# Editing a minibinder against a bacterial peptidoglycan binding-like domain-containing protein

Our target is a bacterial peptidoglycan binding-like domain-containing protein, or possibly one domain of it: MTHFDDFAQCDYFSENSAQTLRAIGWLSNAKAFPTGPIDSKTFSKLKELLNAPWQPVVFAGVHNCDLCQFDPPCGHVNLFVPNGSIIFVCPELIVHYIAAHHYRPPHDFLSAVKDCPNTRTMQYKKRLLESGGRTLLPKAG

We start from this 74-residue minibinder: NYSEKELTEVLQRLAEEGYLSGTADSFVAAVEKELGHRFSPRFRLALRLLFKTLRRNKANGEPNIIKVSAPPDQ

Computed backbone of the complex, before any changes:
Amino acid sequence: MTHFDDFAQCDYFSENSAQTLRAIGWLSNAKAFPTGPIDSKTFSKLKELLNAPWQPVVFAGVHNCDLCQFDPPCGHVNLFVPNGSIIFVCPELIVHYIAAHHYRPPHDFLSAVKDCPNTRTMQYKKRLLESGGRTLLPKAG
Amino acid sequence: NYSEKELTEVLQRLAEEGYLSGTADSFVAAVEKELGHRFSPRFRLALRLLFKTLRRNKANGEPNIIKVSAPPDQ
Repeated sequence: MTHFDDFAQCDYFSENSAQTLRAIGWLSNAKAFPTGPIDSKTFSKLKELLNAPWQPVVFAGVHNCDLCQFDPPCGHVNLFVPNGSIIFVCPELIVHYIAAHHYRPPHDFLSAVKDCPNTRTMQYKKRLLESGGRTLLPKAG
Repeated sequence: NYSEKELTEVLQRLAEEGYLSGTADSFVAAVEKELGHRFSPRFRLALRLLFKTLRRNKANGEPNIIKVSAPPDQ
């Protein structure tokens, strides 16, 4: 399973984007993680953003929750959340981690989620570029 | 047997050649035929999810860049 500590530079998508990306919610059963409640409106917003999110890279593969003993859910897509000079990136399993395993994402991530436009809007693309997201876009050609 | 590079190239080519207008199952079958390899049920699921995302990107005018993130299941 792919694991990153929260806020770790994330090279999973490309080497070029690693300086801009910060991993959030890439949990593993081998590592402790913070637990606690989150605001229900923020959780609903996170779920909304994960409904068909923009995917700059499409992976042939799925991630299973290794925290579940039975019937682990799997995830395929990822969410990129701009936050000024950096971009948080979380797997779609983050919703399951919060709901079933009581994961409490960092405050800065939750704040960025509250302000994030729908990922398939011009406003989102603008914020992404302002946060250093050029490295996630395809090159001309 | 096939390499990650071969898989990536087949996926990219079939996505560009119009296989996204068919079904997920026909896309997966075409990948299997091109590679001469029958995937596990788990990896067939991963490819069906990939297909859905590739179709959505195309419908939204977004480019499709494919990466193989894990070896085939089994």

Every structure and outcome here is a computed prediction about the interface, not a measurement.

## L45F + L49Y

We begin with L45F + L49Y, and the predicted effect on affinity is severely detrimental. In our baseline, the starting design, both leucines sit on binder helix 3: L49 rests against target H76, and L45 grazes target C74. With aromatic rings in their place, the model cannot settle on a bound arrangement. Crowding is plausible, though we cannot say which edit is responsible.

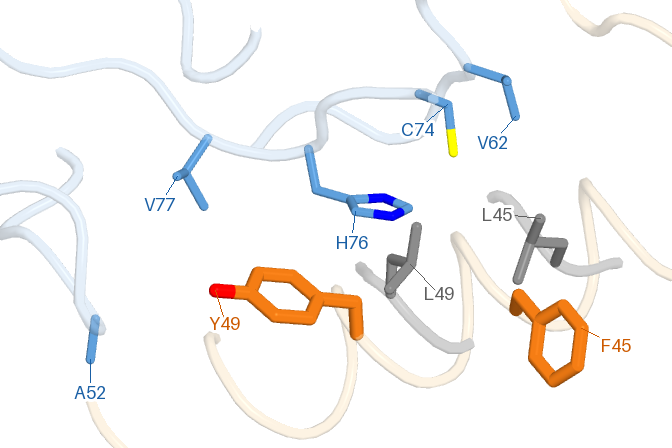
L45F and L49Y near target A52, V62, C74, H76 and V77, with old side chains gray, new ones orange and target residues blue. Only one of the repeated predictions is pictured each time, with dashes for its possible hydrogen bonds; the text goes by what most predictions agree on, which may be fewer bonds.

## R42N

Given R42N, the mutant is expected to bind about as well as the baseline. Binder R42, also on helix 3, hydrogen bonds to target N64, while the shorter asparagine only brushes target V62 and N64. That bond seems to be worth little, perhaps because water can replace it. We keep arginine.

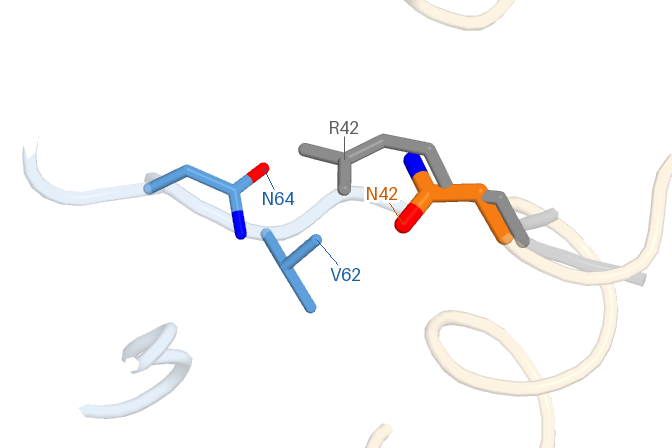
R42N beside target V62 and N64.

## N57A + I66F

Next is N57A + I66F, and predicted binding deteriorates sharply. Binder N57, on helix 3, hydrogen bonds to target R120 and the backbone of target Q55, which alanine's side chain cannot do. I66, on the binder's strand, lies at the edge of target V58. The mutant gives no reliable complex, so the cause could be the missing amide, the added ring, or both.

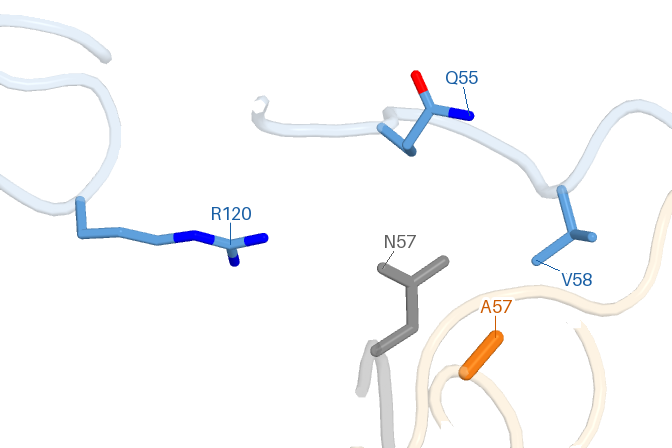
N57A with target Q55, V58 and R120.

## R42T

From what the model says, R42T likely has little effect on binding. Threonine gives up arginine's hydrogen bond to target N64 and makes no lasting contact of its own, so the interface apparently manages without help from this side chain.

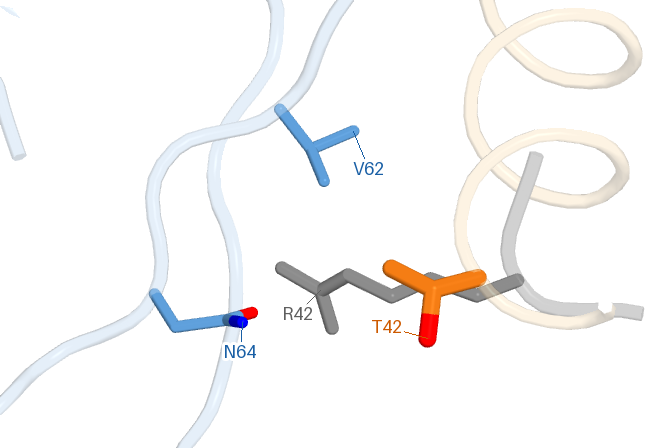
R42T near target V62 and N64.

## R42S

Under R42S, predicted binding is preserved. Serine, like threonine, is small and polar, and it too loses the bond to target N64 without finding a stable partner. With nothing gained, the starting design remains our baseline.

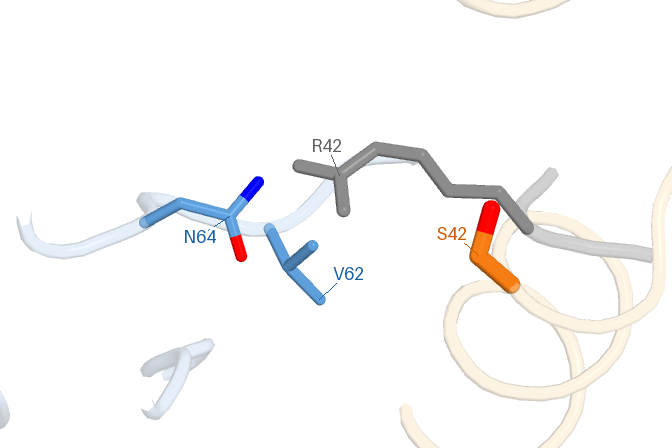
R42S alongside target V62 and N64.

## L54F

Our model estimates that L54F greatly diminishes binding. Binder L54, on helix 3, makes a hydrophobic contact with target V58, and with phenylalanine the binder can no longer be placed with confidence. Both side chains are nonpolar, so we infer that shape matters: a broad, rigid ring may not fit where leucine does.

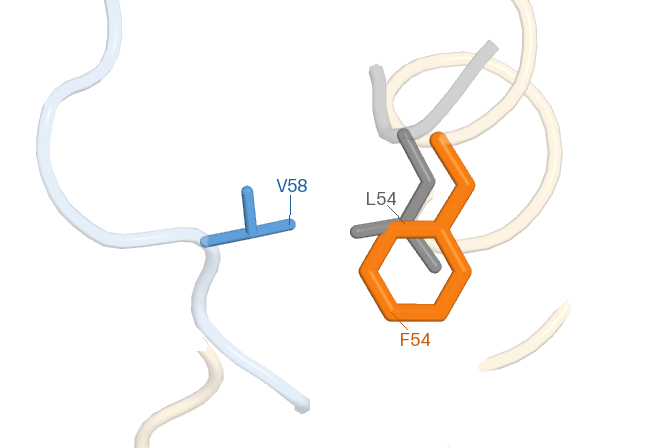
L54F next to target V58.

## R42K + R56L

For R42K + R56L, essentially no effect on affinity is expected. Lysine trades the hydrogen bond to target N64 for glancing contact with target V62 and N64. Further along helix 3, binder R56 lies against target A52 and R120, and leucine retains only A52. Neither arginine looks essential, but the baseline stands.

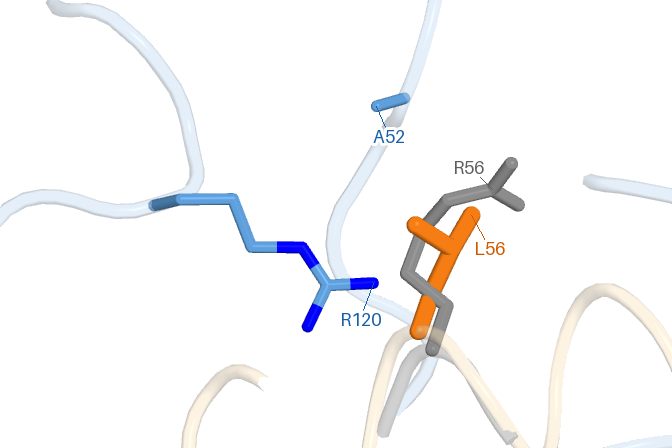
R56L with target A52 and R120.

## L50A + S69D

Given L50A + S69D, the mutant is expected to surpass the baseline in binding. In the loop after the binder's strand, S69 hardly reaches target F59. Aspartate there hydrogen bonds to target Y12 and H63, leans on Y12, and pairs its backbone with that of target A60. A carboxylate suits such neighbors, since tyrosine and histidine can both donate hydrogen bonds.

Meanwhile, on helix 3, L50A swaps packing against target V58 and A60 for faint contact with V58, F59 and H76, and binder T53 loses its hydrogen bond to target H76. It is tempting to credit the aspartate, but no mutant isolates it. We carry both edits forward as the new baseline.

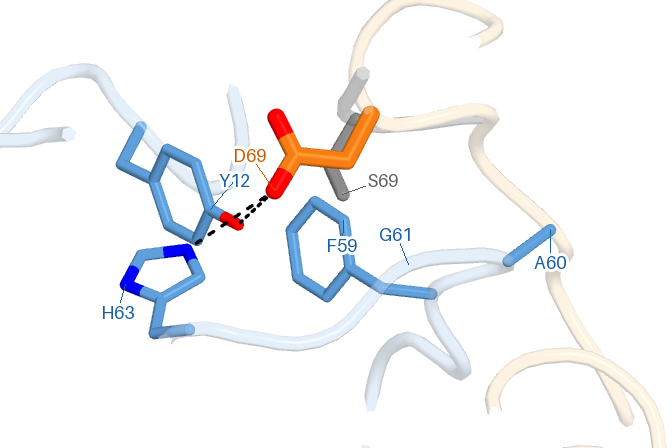
S69D among target Y12, F59, A60, G61 and H63.

## L11E + R42Y

Now take L11E + R42Y: modelled binding falls far below the baseline. Binder L11, on helix 1, just skims target A60, while R42 lies against target V62 and bonds to target N64. No dependable complex emerges for the mutant. Glutamate might disturb the binder's own hydrophobic packing, or position 42 might accept small or flexible residues yet reject a ring.

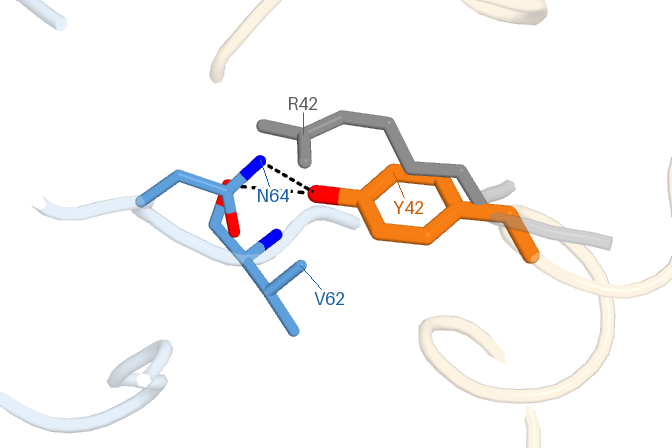
R42Y beside target V62 and N64.

## A46H + K67I

According to the model, A46H + K67I likely weakens binding a great deal. Binder A46, on helix 3, sits against target G61, where histidine may lack room. On the strand, binder K67 pairs its backbone with target V58 and A60, lies along V57 and F59, and hydrogen bonds to the backbone of Y12. Isoleucine has neither lysine's reach nor its amino group. The mutant's placement is uncertain, so either edit could be at fault.

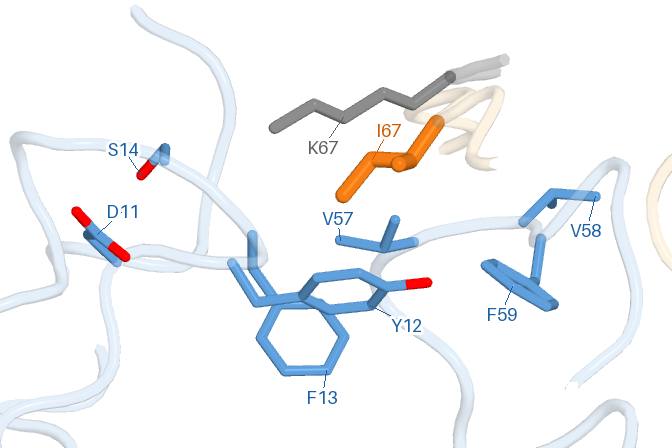
K67I with target D11 through S14 and V57 through F59.

## N64Y

With N64Y in the binder, predicted binding is improved. This loop position comes just before the strand. Asparagine scarcely meets target V58, whereas tyrosine settles against it. Next door, binder I65 gains a backbone hydrogen bond with target P56 and packing against V57. The ring plausibly covers hydrophobic surface and helps the strand pairing extend. N64Y joins L50A + S69D in the baseline.

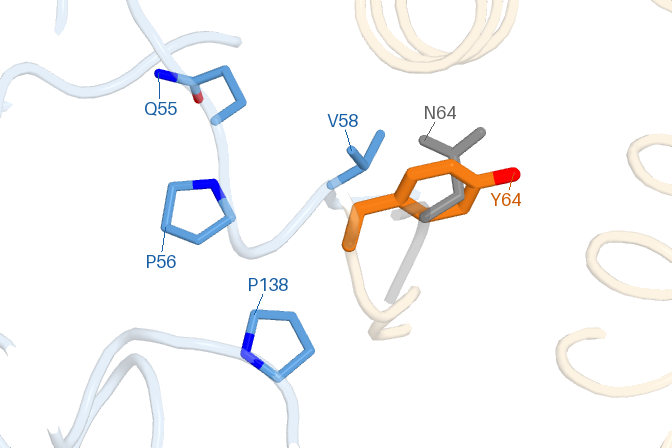
N64Y near target Q55, P56, V58 and P138.

## P63T

Our model estimates that P63T leaves binding about the same. In this binder loop, proline and threonine both rest on target P138, so proline's rigidity seems unnecessary. Binder Y64 also picks up contact with target P56, without evident benefit. We keep proline.

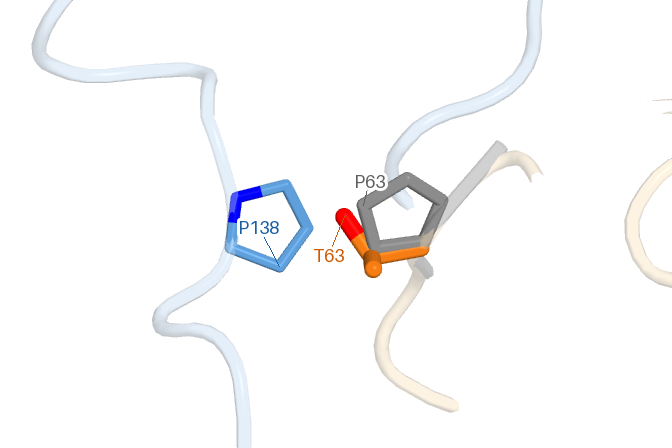
P63T next to target P138.

## I65T

From I65T, we expect no real change in affinity. Threonine keeps this strand residue's backbone hydrogen bonds to target P56 and V58, and its contact with P138. Packing against target V57 goes, as does binder R42's against target V62. Both side chains are beta-branched and suit a strand, which suggests that the backbone pairing matters most here. Isoleucine stays.

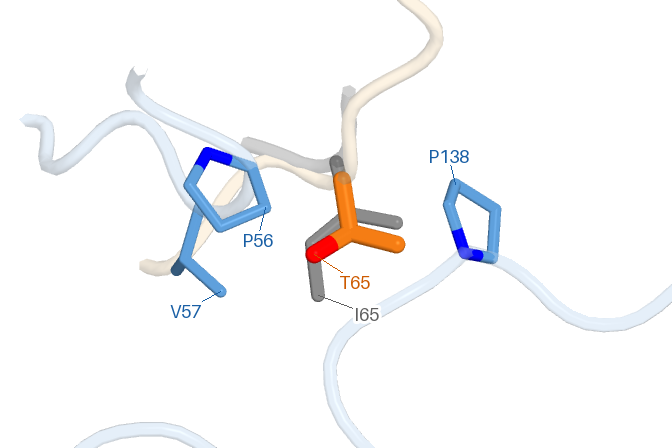
I65T with target P56, V57 and P138.

## A50V + L54F

Given A50V + L54F, the mutant is expected to fall far short of the baseline in binding. Valine turns alanine's light touches into packing against target V58, A60 and H76. F54 still meets target V58, while binder R56 loses its packing against target R120. These contacts do not explain so large a drop. We suspect L54F, which also fares badly alone, but cannot clear the valine.

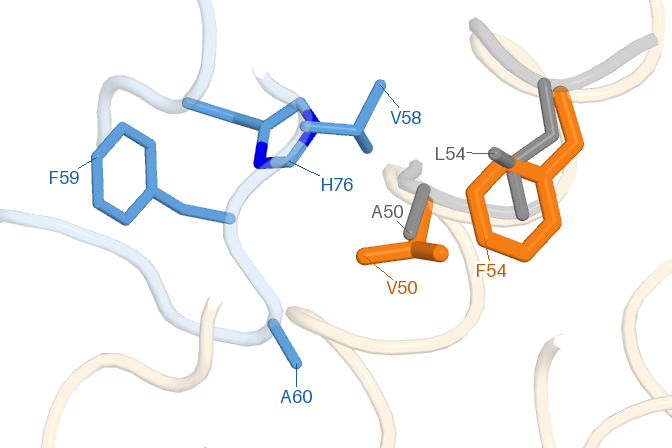
A50V and L54F with target V58, F59, A60 and H76.

## K67W + D69S

We turn to K67W + D69S, and predicted binding deteriorates steeply. In the baseline, binder K67 and D69 both hydrogen bond to target Y12 and lie against F59, and D69 also bonds to target H63. The mutant has no convincing bound structure. Serine removes the carboxylate, but the starting design forms a modelled complex with serine there, so the bulky tryptophan may well contribute.

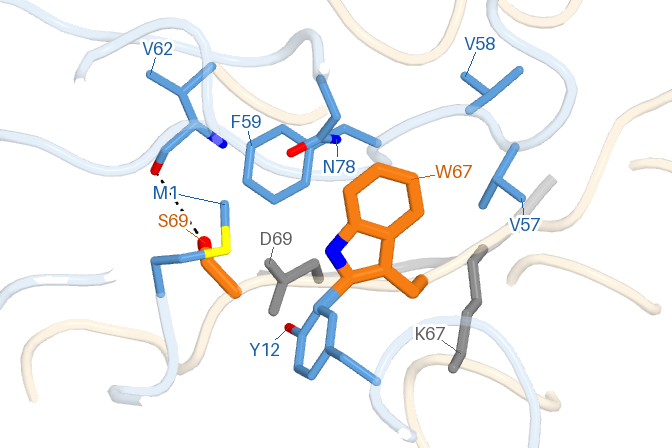
K67W and D69S among target residues including Y12, V57, V58 and F59.

## K52E + E62D

The model suggests that K52E + E62D diminishes binding. Binder loop residue E62 rests on target W54 and forms salt bridges with target R120 and K125. The shorter aspartate keeps W54 and K125 but loses R120, a plausible cause. Position 52, on helix 3, makes no persistent target contact either way, though reversing its charge could still matter. We keep neither edit.

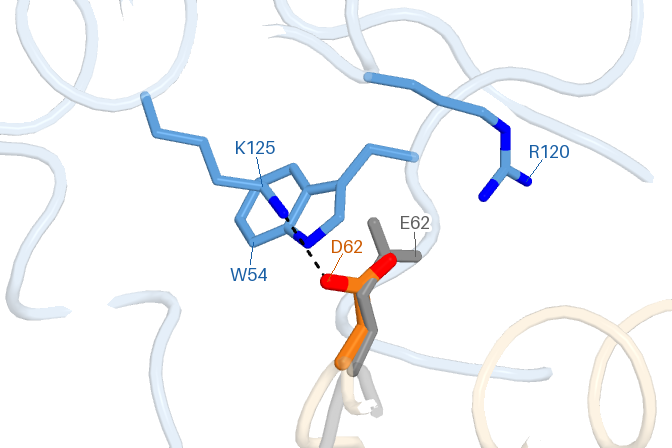
E62D with target W54, R120 and K125.

## L50A + S69D + N64Y, and what this target wants

Our best design carries L50A + S69D + N64Y. It has a confidently modelled interface and is predicted to bind better than the start.

Here is its sequence: NYSEKELTEVLQRLAEEGYLSGTADSFVAAVEKELGHRFSPRFRLALRLAFKTLRRNKANGEPYIIKVDAPPDQ

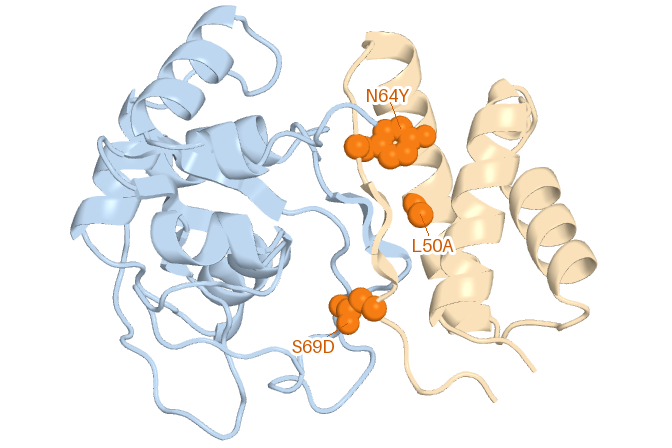
The whole final complex, with the target pale blue, the binder pale orange, and the L50A, S69D and N64Y side chains as orange spheres.

The predictions favor a binder that pairs its backbone with the target's P56 to A60 stretch, through binder positions 65, 67 and 69. Around that pairing, they favor tyrosine at 64 against target V58, a beta-branched residue at 65, and the long lysine at 67. Aspartate at 69, reaching target Y12 and H63, is favored in company with alanine at 50. Glutamate at 62 appears to have the length to bridge target R120 and K125.

On binder helix 3, the predictions favor keeping a small residue at 46 against target G61, leucines at 49 and 54 against target H76 and V58, and asparagine at 57 for the backbone of target Q55. Binder 42 accepts several polar side chains, 56 appears to accept leucine, and loop position 63 accepts threonine.

The clearest thing to avoid is phenylalanine at binder 54. Rings at 42, 45, 46, 49, 66 and 67, and a charge at 11, also deserve caution, although that evidence comes only from paired edits.